# Editing a minibinder against phosphoglycolate phosphatase

Our target is phosphoglycolate phosphatase from Thermodesulfobacteriota.

Target sequence: MHKKTVIFDLDGTLLDTLEDLAYAGNAVLAECGFPQHPVDKYKYFVGDGMRVLMERIAPSTCTPEKIDQCCTIFNRIYGECWHRRTTLYPGIENMLKRLREKGVRLAILSNKPHQFTTVCVDRFFPGQRFDLVFGQRENVKKKPDPAGAFEIAAKLDVQPADCVYVGDTAVDMQTGKSAGMFTIGVLWGFRTFDELRENNADLIVDHPMEIVDHVISAG

Starting minibinder: SRRRRDAGDSDDDRRRRRLREEISDALDDIRVAVLIAISESGDGEVNEELMELYNELSAIRKEVEENL

The predicted pose of the binder on its target:
Amino acid sequence: MHKKTVIFDLDGTLLDTLEDLAYAGNAVLAECGFPQHPVDKYKYFVGDGMRVLMERIAPSTCTPEKIDQCCTIFNRIYGECWHRRTTLYPGIENMLKRLREKGVRLAILSNKPHQFTTVCVDRFFPGQRFDLVFGQRENVKKKPDPAGAFEIAAKLDVQPADCVYVGDTAVDMQTGKSAGMFTIGVLWGFRTFDELRENNADLIVDHPMEIVDHVISAG
Amino acid sequence: SRRRRDAGDSDDDRRRRRLREEISDALDDIRVAVLIAISESGDGEVNEELMELYNELSAIRKEVEENL
Repeated sequence: MHKKTVIFDLDGTLLDTLEDLAYAGNAVLAECGFPQHPVDKYKYFVGDGMRVLMERIAPSTCTPEKIDQCCTIFNRIYGECWHRRTTLYPGIENMLKRLREKGVRLAILSNKPHQFTTVCVDRFFPGQRFDLVFGQRENVKKKPDPAGAFEIAAKLDVQPADCVYVGDTAVDMQTGKSAGMFTIGVLWGFRTFDELRENNADLIVDHPMEIVDHVISAG
Repeated sequence: SRRRRDAGDSDDDRRRRRLREEISDALDDIRVAVLIAISESGDGEVNEELMELYNELSAIRKEVEENL
């Protein structure tokens, strides 16, 4: 049996981080005297990295220097609150256990800053070993550029065609397609069926065990 | 010239590990660059040659991990 490799997004896929991200974003806005946003709007702000998040929530008239300041404030505030309401989505723990029992290689690729990605994974998956965990790093192009996905495939010594890419947004579907990987869009995260379909997800699933069924039974 | 050691975590063992990691990281960087080139190319014959190169580099990487 050929080993499969599964690459996961983190926010909106493995972890429900919406409330902590929205709290930190709105706290930045309050500190700067800017209008805040409803929590559910953050589903559409998150996914393209911290700087893009700040650009999307702040007034469009902000200078790049002001956006830099917002990023600094966000790092401080989110560094204190990243764990408060964040939880695993239902079924994720069992899915990861089942995949590992079958020898599937597991990796994470996130546009979340690498330092926050690492602490989230350490905190919320202490009994799960991922083979690689990558957040956004300064010298690697962020998603939807496939560079991070290719790095994972190369470091795990697998071909991209033997990888499955799992995420909840258009950015994830675009990343997996650009890398030549099978793409699974998940419906429990931040974005909609229509977005995943319009970005050519190879499979769209509503429950984590459907991922297990596909990966293990695809032989 | 390499020398084999059987005892614990010696200075030589640490040096060999660092060398192995450095070479493997360099090979991974090249392998990533090849995959990027494939993804940006529309030429099927070039992409077959680049995938062959990727596979050759992967074999070398495996040799480094197993024998260094």

Every structure we look at is a computed model of target and binder, and every binding outcome is a prediction drawn from those models, with nothing measured.

## Trial 1: L35E

We build the L35E variant from the reference, meaning the best design so far, which for now is the starting sequence. Toward the target, it is predicted to be the weaker binder. The edit replaces a greasy leucine in the binder's second helix with a charged glutamate, which is costly to bury. But neither design has a reliable placement on the target, so we cannot point to a lost contact. We keep the leucine.

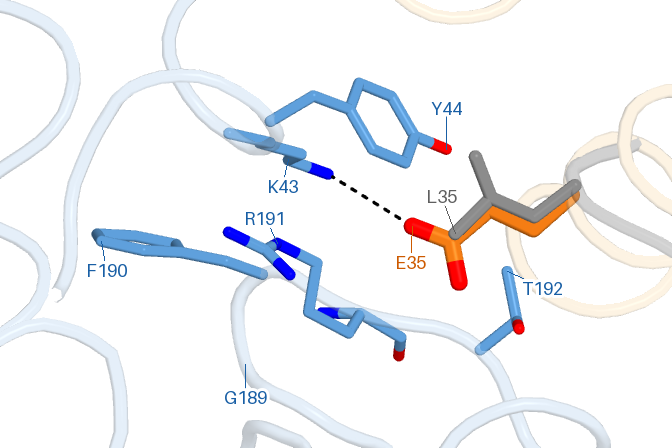
L35E, with the old binder laid onto the new pose, the old side chain in gray, the new one in orange and target residues, including K43, Y44, F190 and R191, in blue. The close-ups each come from a single predicted structure, whose polar contacts are dashed; the text goes by what most predictions agree on, which may be fewer bonds.

## Trial 2: D25W+N55T

Once D25W+N55T is in the sequence, affinity is expected to be lower. The binder's second helix trades an acid for a large aromatic ring, and its third gains a branched threonine, which tends to suit helices poorly. With the pose uncertain before and after, and two edits arriving together, we cannot blame either one. Both are dropped.

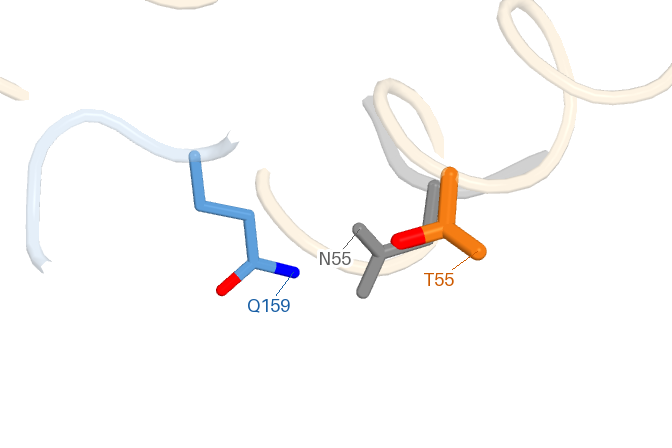
N55T, shown with target residue Q159.

## Trial 3: N55Q

As far as binding the target goes, N55Q is predicted to be about neutral. Glutamine keeps the amide of asparagine and extends it by one carbon. That modest change in the third helix leaves the binder still without a well-defined position, and the reference stays as it is.

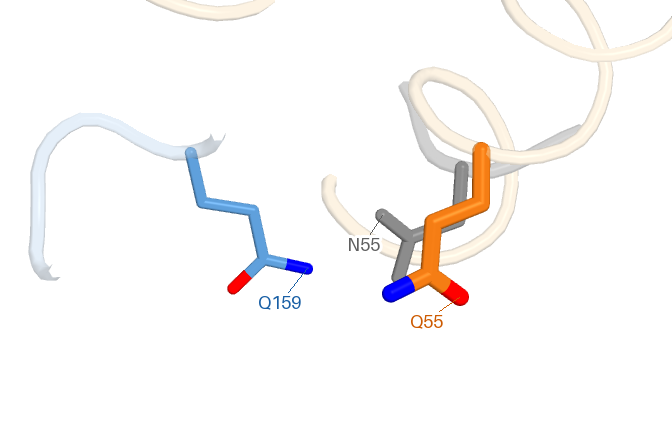
N55Q, shown with target residue Q159.

## Trial 4: I36P

Now I36P versus the reference: weaker, in the prediction. Proline lacks the backbone hydrogen that a helix needs for its hydrogen bonds, so it may distort the binder's second helix. That is an inference from general chemistry, since neither model gives us contacts we can trust. The proline is discarded.

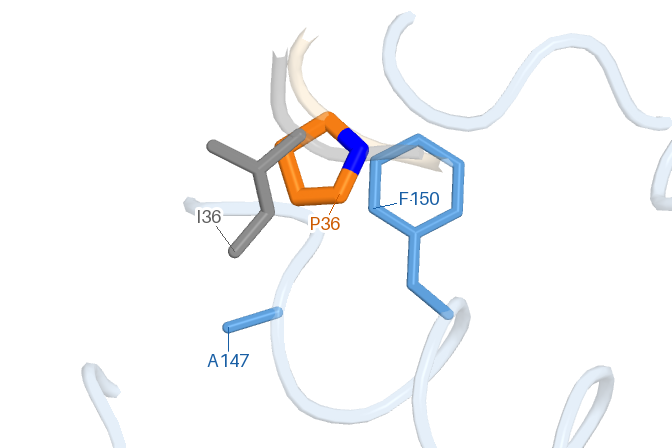
I36P, shown with target residues A147 and F150.

## Trial 5: S39G

The S39G variant, built from the reference, is computed to be the weaker binder. Glycine removes a small polar side chain and makes the backbone more flexible, which could loosen the second helix. The docking remains unresolved, so we keep the serine without knowing the cause.

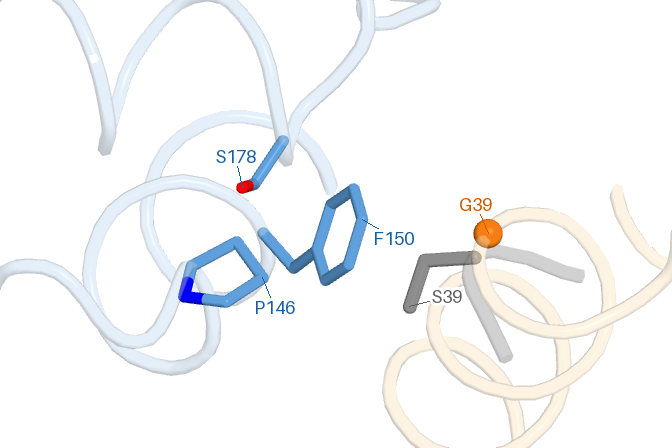
S39G, shown with target residues P146, F150 and S178.

## Trial 6: R31H

With R31H in the sequence, predicted affinity falls. Arginine offers a positive charge on a long, flexible arm, whereas histidine is shorter and mostly uncharged. Either reach or charge might matter at this spot on the second helix, but no dependable pose tells us which. We leave this edit behind.

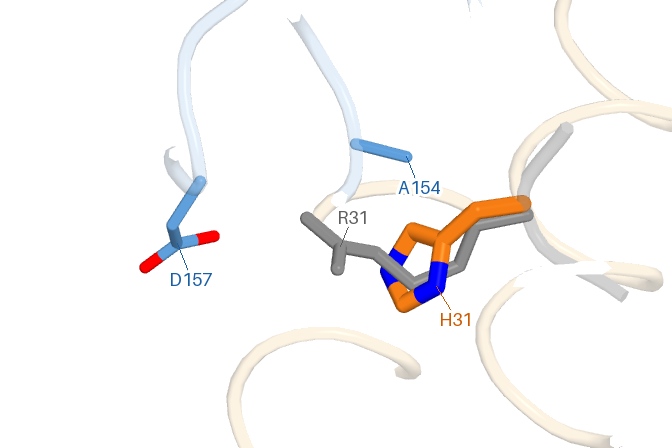
R31H, shown with target residues A154 and D157.

## Trial 7: D28Q+S58W

For binding the target, D28Q+S58W is predicted to be detrimental. One edit takes a negative charge off the binder's second helix, and the other puts a bulky tryptophan in place of a small serine on the third. The binder still has no settled site, and we cannot separate the two effects. Neither edit goes forward.

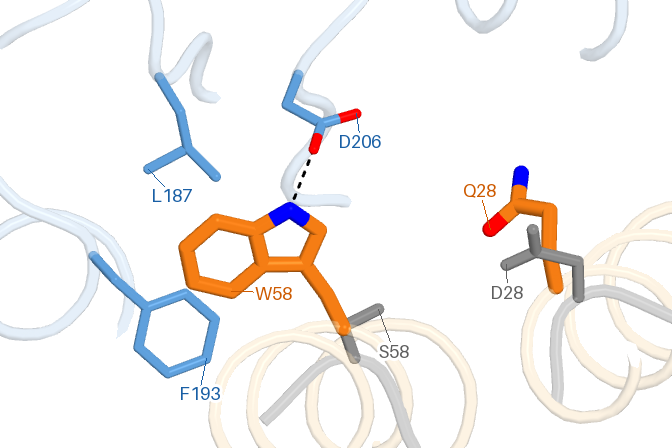
D28Q+S58W, with the old binder laid onto the new pose, shown with target residues L187, F193 and D206.

## Trial 8: R31L+S39L

Set R31L+S39L against the reference, and the modelled binding is weaker. Two polar side chains on the second helix become leucines. Extra hydrophobic surface generally helps only when it finds a matching patch, and no convincing fit emerges for either design. The reference is unchanged.

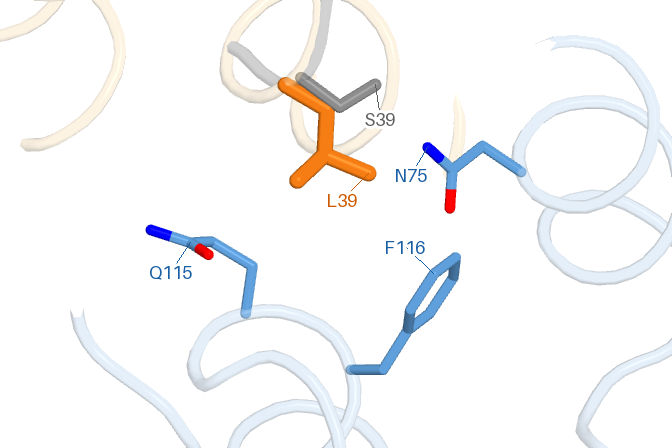
S39L, with the old binder laid onto the new pose, shown with target residues N75, Q115 and F116.

## Trial 9: S58R

Next we build S58R from the reference, and it is predicted to bind the target less well. A short hydroxyl side chain on the third helix gives way to a long, positive one. Both size and charge change, and the uncertain models cannot say which matters. Serine stays.

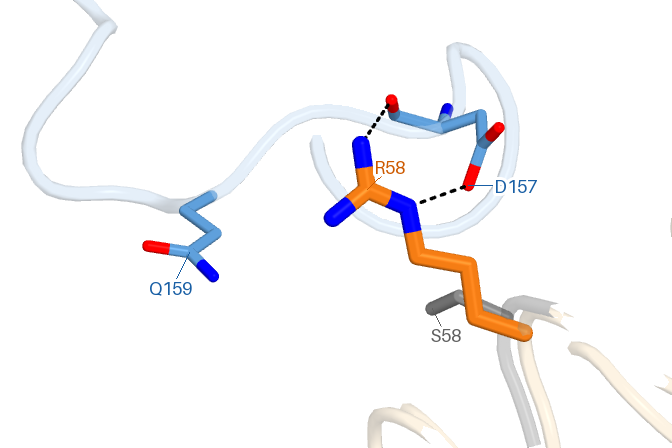
S58R, shown with target residues D157 and Q159.

## Trial 10: R31Q+L35Y

Once R31Q+L35Y is in place, the expected affinity is lower. The binder loses a positive charge and, one helical turn along, exchanges a leucine for a larger aromatic ring. Again there is no trustworthy interface to explain the result or divide it between the edits, and we set both aside.

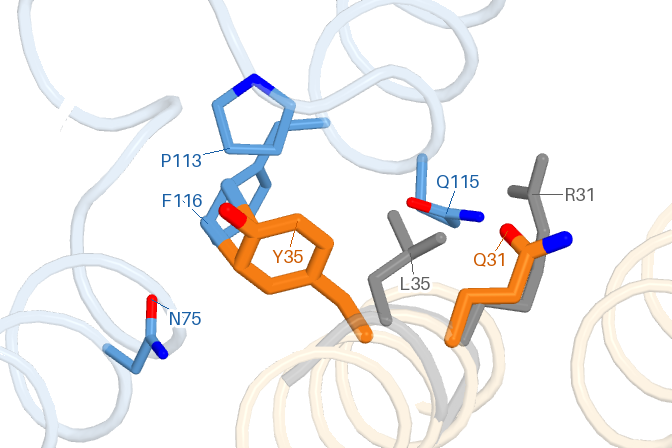
R31Q+L35Y, with the old binder laid onto the new pose, shown with target residues N75, P113, Q115 and F116.

## Trial 11: I36Y

As far as binding goes, I36Y is predicted to be strongly beneficial. With isoleucine here on the second helix, the binder had no clear location. With tyrosine, we have an interface to read. Y36 lies against the target's D145, A147 and F150, and it forms hydrogen bonds to D145 and to the backbone of A147.

Why might tyrosine suit this spot? The target presents a nonpolar helical surface right beside a loop aspartate. Tyrosine can serve both, with a ring to cover the surface and a hydroxyl to meet polar partners. Neither isoleucine nor proline offers that combination, which plausibly explains why this single edit anchors the binder. I36Y becomes our reference.

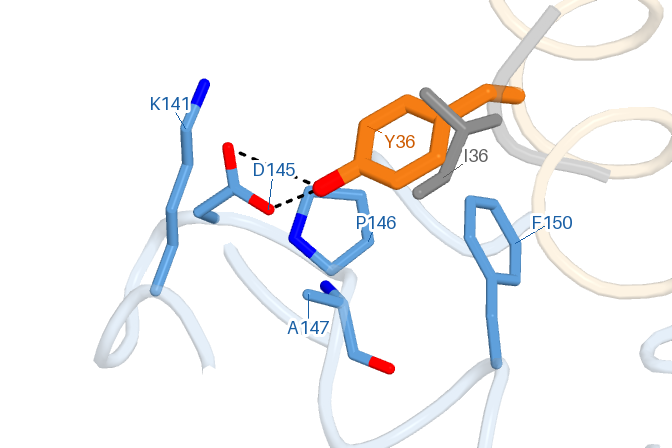
I36Y, shown with target residues K141, D145, P146, A147 and F150.

## Trial 12: V32A

V32A versus the new reference: predicted to be weaker. The binder's V32 sits one turn from Y36 and touches the target's F150 and E151. Alanine still reaches F150 but loses E151. The likely reading is that the smaller side chain fills the space beside the target helix less completely. We keep the valine.

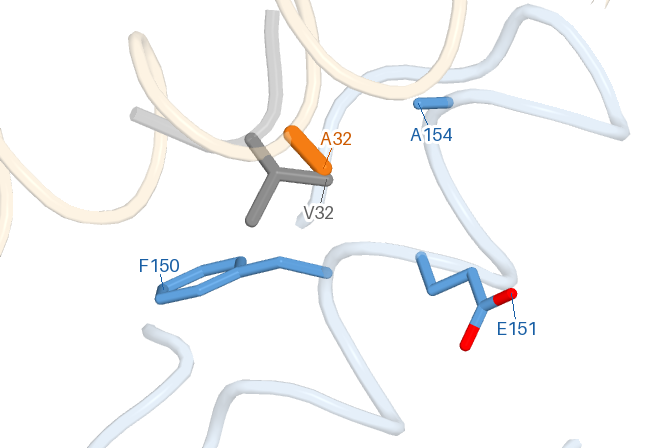
V32A, shown with target residues F150, E151 and A154.

## Trial 13: D29E

The D29E variant, made from the reference, is predicted to be neither appreciably stronger nor weaker. This position is also on the binder's second helix, yet neither aspartate nor glutamate makes lasting contact with the target. The charge is preserved, and the extra length apparently finds nothing to use. The reference stands.

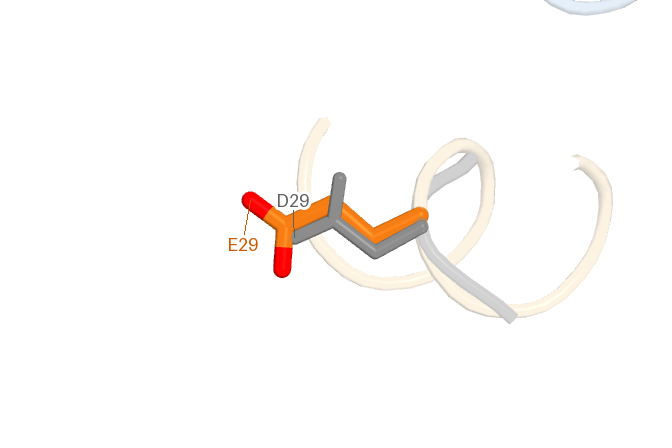
D29E, with no target residue close enough to be drawn.

## Trial 14: D12A+R31K

With D12A+R31K in the sequence, predicted affinity is much higher. Both edits are on the second helix. Position 12 stays clear of the target as either aspartate or alanine. At position 31, lysine does what arginine did: it rests against the target's A154, hydrogen-bonds to that residue's backbone and forms a salt bridge with D157.

The differences appear elsewhere. On the binder's third helix, Y54 now nestles against the target's V158, S58 leans on D157, and R61 gains a hydrogen bond to the backbone of K155. Meanwhile, the second helix gives up some packing, as V32 withdraws from the target's E151, Y36 from D145 and S39 from F150. So the E151 contact is evidently not essential.

Perhaps the slimmer lysine lets the third helix settle closer. Perhaps alanine, which favors helices, steadies the binder within an acidic stretch. The edited residues' own contacts do not explain the gain, and neither edit is tested alone. We carry both into the new reference, together with I36Y.

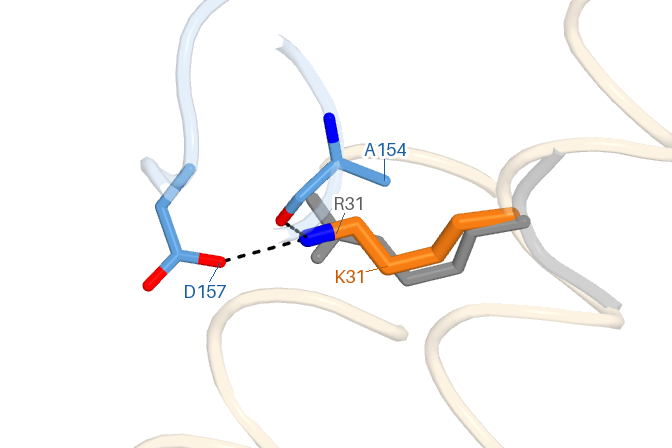
R31K, shown with target residues A154 and D157.

## Trial 15: S10T+D13G

For binding the target, S10T+D13G is computed to be roughly neutral. Position 10 lies in a binder loop and position 13 near the beginning of the second helix, and neither engages the target before or after. Farther off, the binder's R61 loses its hydrogen bond to the backbone of the target's K155 and sits close to that lysine's positive charge. This sounds unfavorable, but it makes little difference to the prediction. We do not adopt the pair.

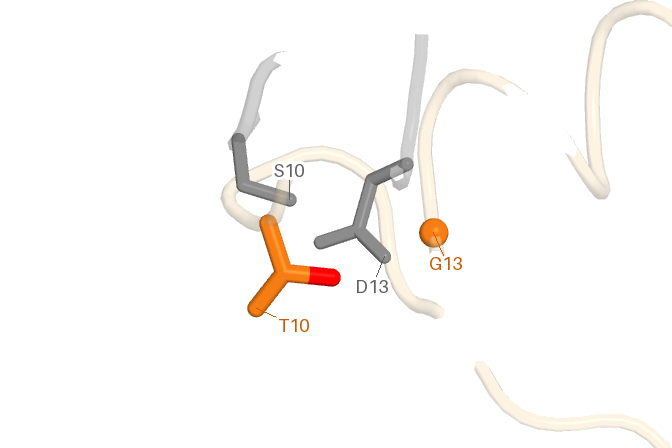
S10T+D13G, with no target residue close enough to be drawn.

## Trial 16: R61F

R61F against the reference: weaker, by prediction. From the third helix, R61 hydrogen-bonds to the backbone of the target's A154 and K155, lies along K155 and forms a salt bridge with D157. Phenylalanine holds no consistent contact at all, and the binder's S58 also loses its packing against D157.

Here a target helix ends and a loop begins. Such a place typically exposes backbone carbonyls, and this one has an aspartate beside them. Arginine brings hydrogen-bond donors and a positive charge, while a phenyl ring brings neither, which probably accounts for the loss. We keep R61.

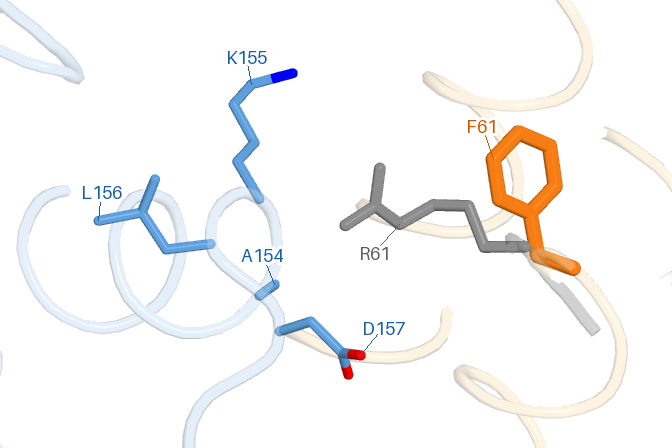
R61F, shown with target residues A154, K155, L156 and D157.

## What the target wants from a binder

The best design overall carries D12A+R31K+I36Y. It has a confidently modelled interface and is predicted to bind far better than the starting sequence.

Final sequence: SRRRRDAGDSDADRRRRRLREEISDALDDIKVAVLYAISESGDGEVNEELMELYNELSAIRKEVEENL

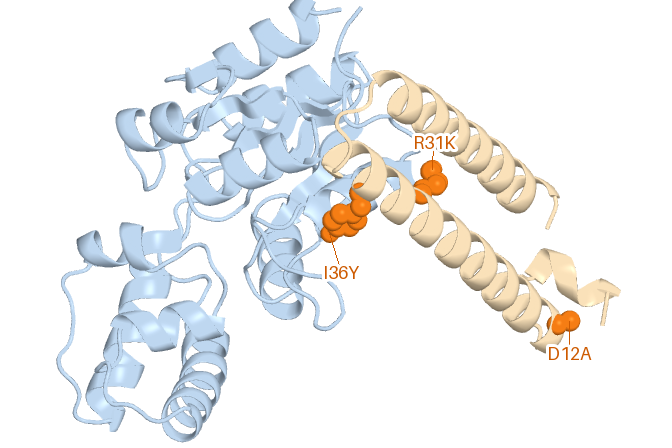
The whole final complex, with the target in pale blue, the binder in pale orange and the side chains changed by D12A+R31K+I36Y as orange spheres.

Let's walk along the site, which runs from the target's D145 to P160. At one end, the predictions favor a ring with a polar tip at binder position 36. Tyrosine covers the target's P146, A147 and F150 while hydrogen-bonding to D145 and the A147 backbone, and it is the only edit that improves the prediction on its own. Beside it, the models favor nonpolar side chains of moderate size, with V32 against the target's F150 and L35 against F150 and P160.

Where that target helix ends, the predictions favor long, positive side chains. The binder's K31 and R61 both reach the backbone there and pair with the target's D157. The opposite charge serves next door, where the binder's D25 and D28 form salt bridges with the target's K155, though neither is tested alone.

The binder's third helix also follows the adjoining loop. Y54 contacts the target's A154 and V158 and hydrogen-bonds to the backbone of both and of A153. M51 touches the target's Q159, N55 hydrogen-bonds to it, and the small S58 hydrogen-bonds to D157.

As for what to avoid, the clearest predicted losses to interpret come from shrinking V32 to alanine and replacing R61 with phenylalanine. The predictions also disfavor H31, E35, P36, G39 and R58 in the binder, though those results come from designs with no secure pose. The edits tried at positions 10, 13 and 29 change little. Overall, the models favor a tyrosine anchor, snug nonpolar packing around the target's F150, and complementary charges facing its K155 and D157.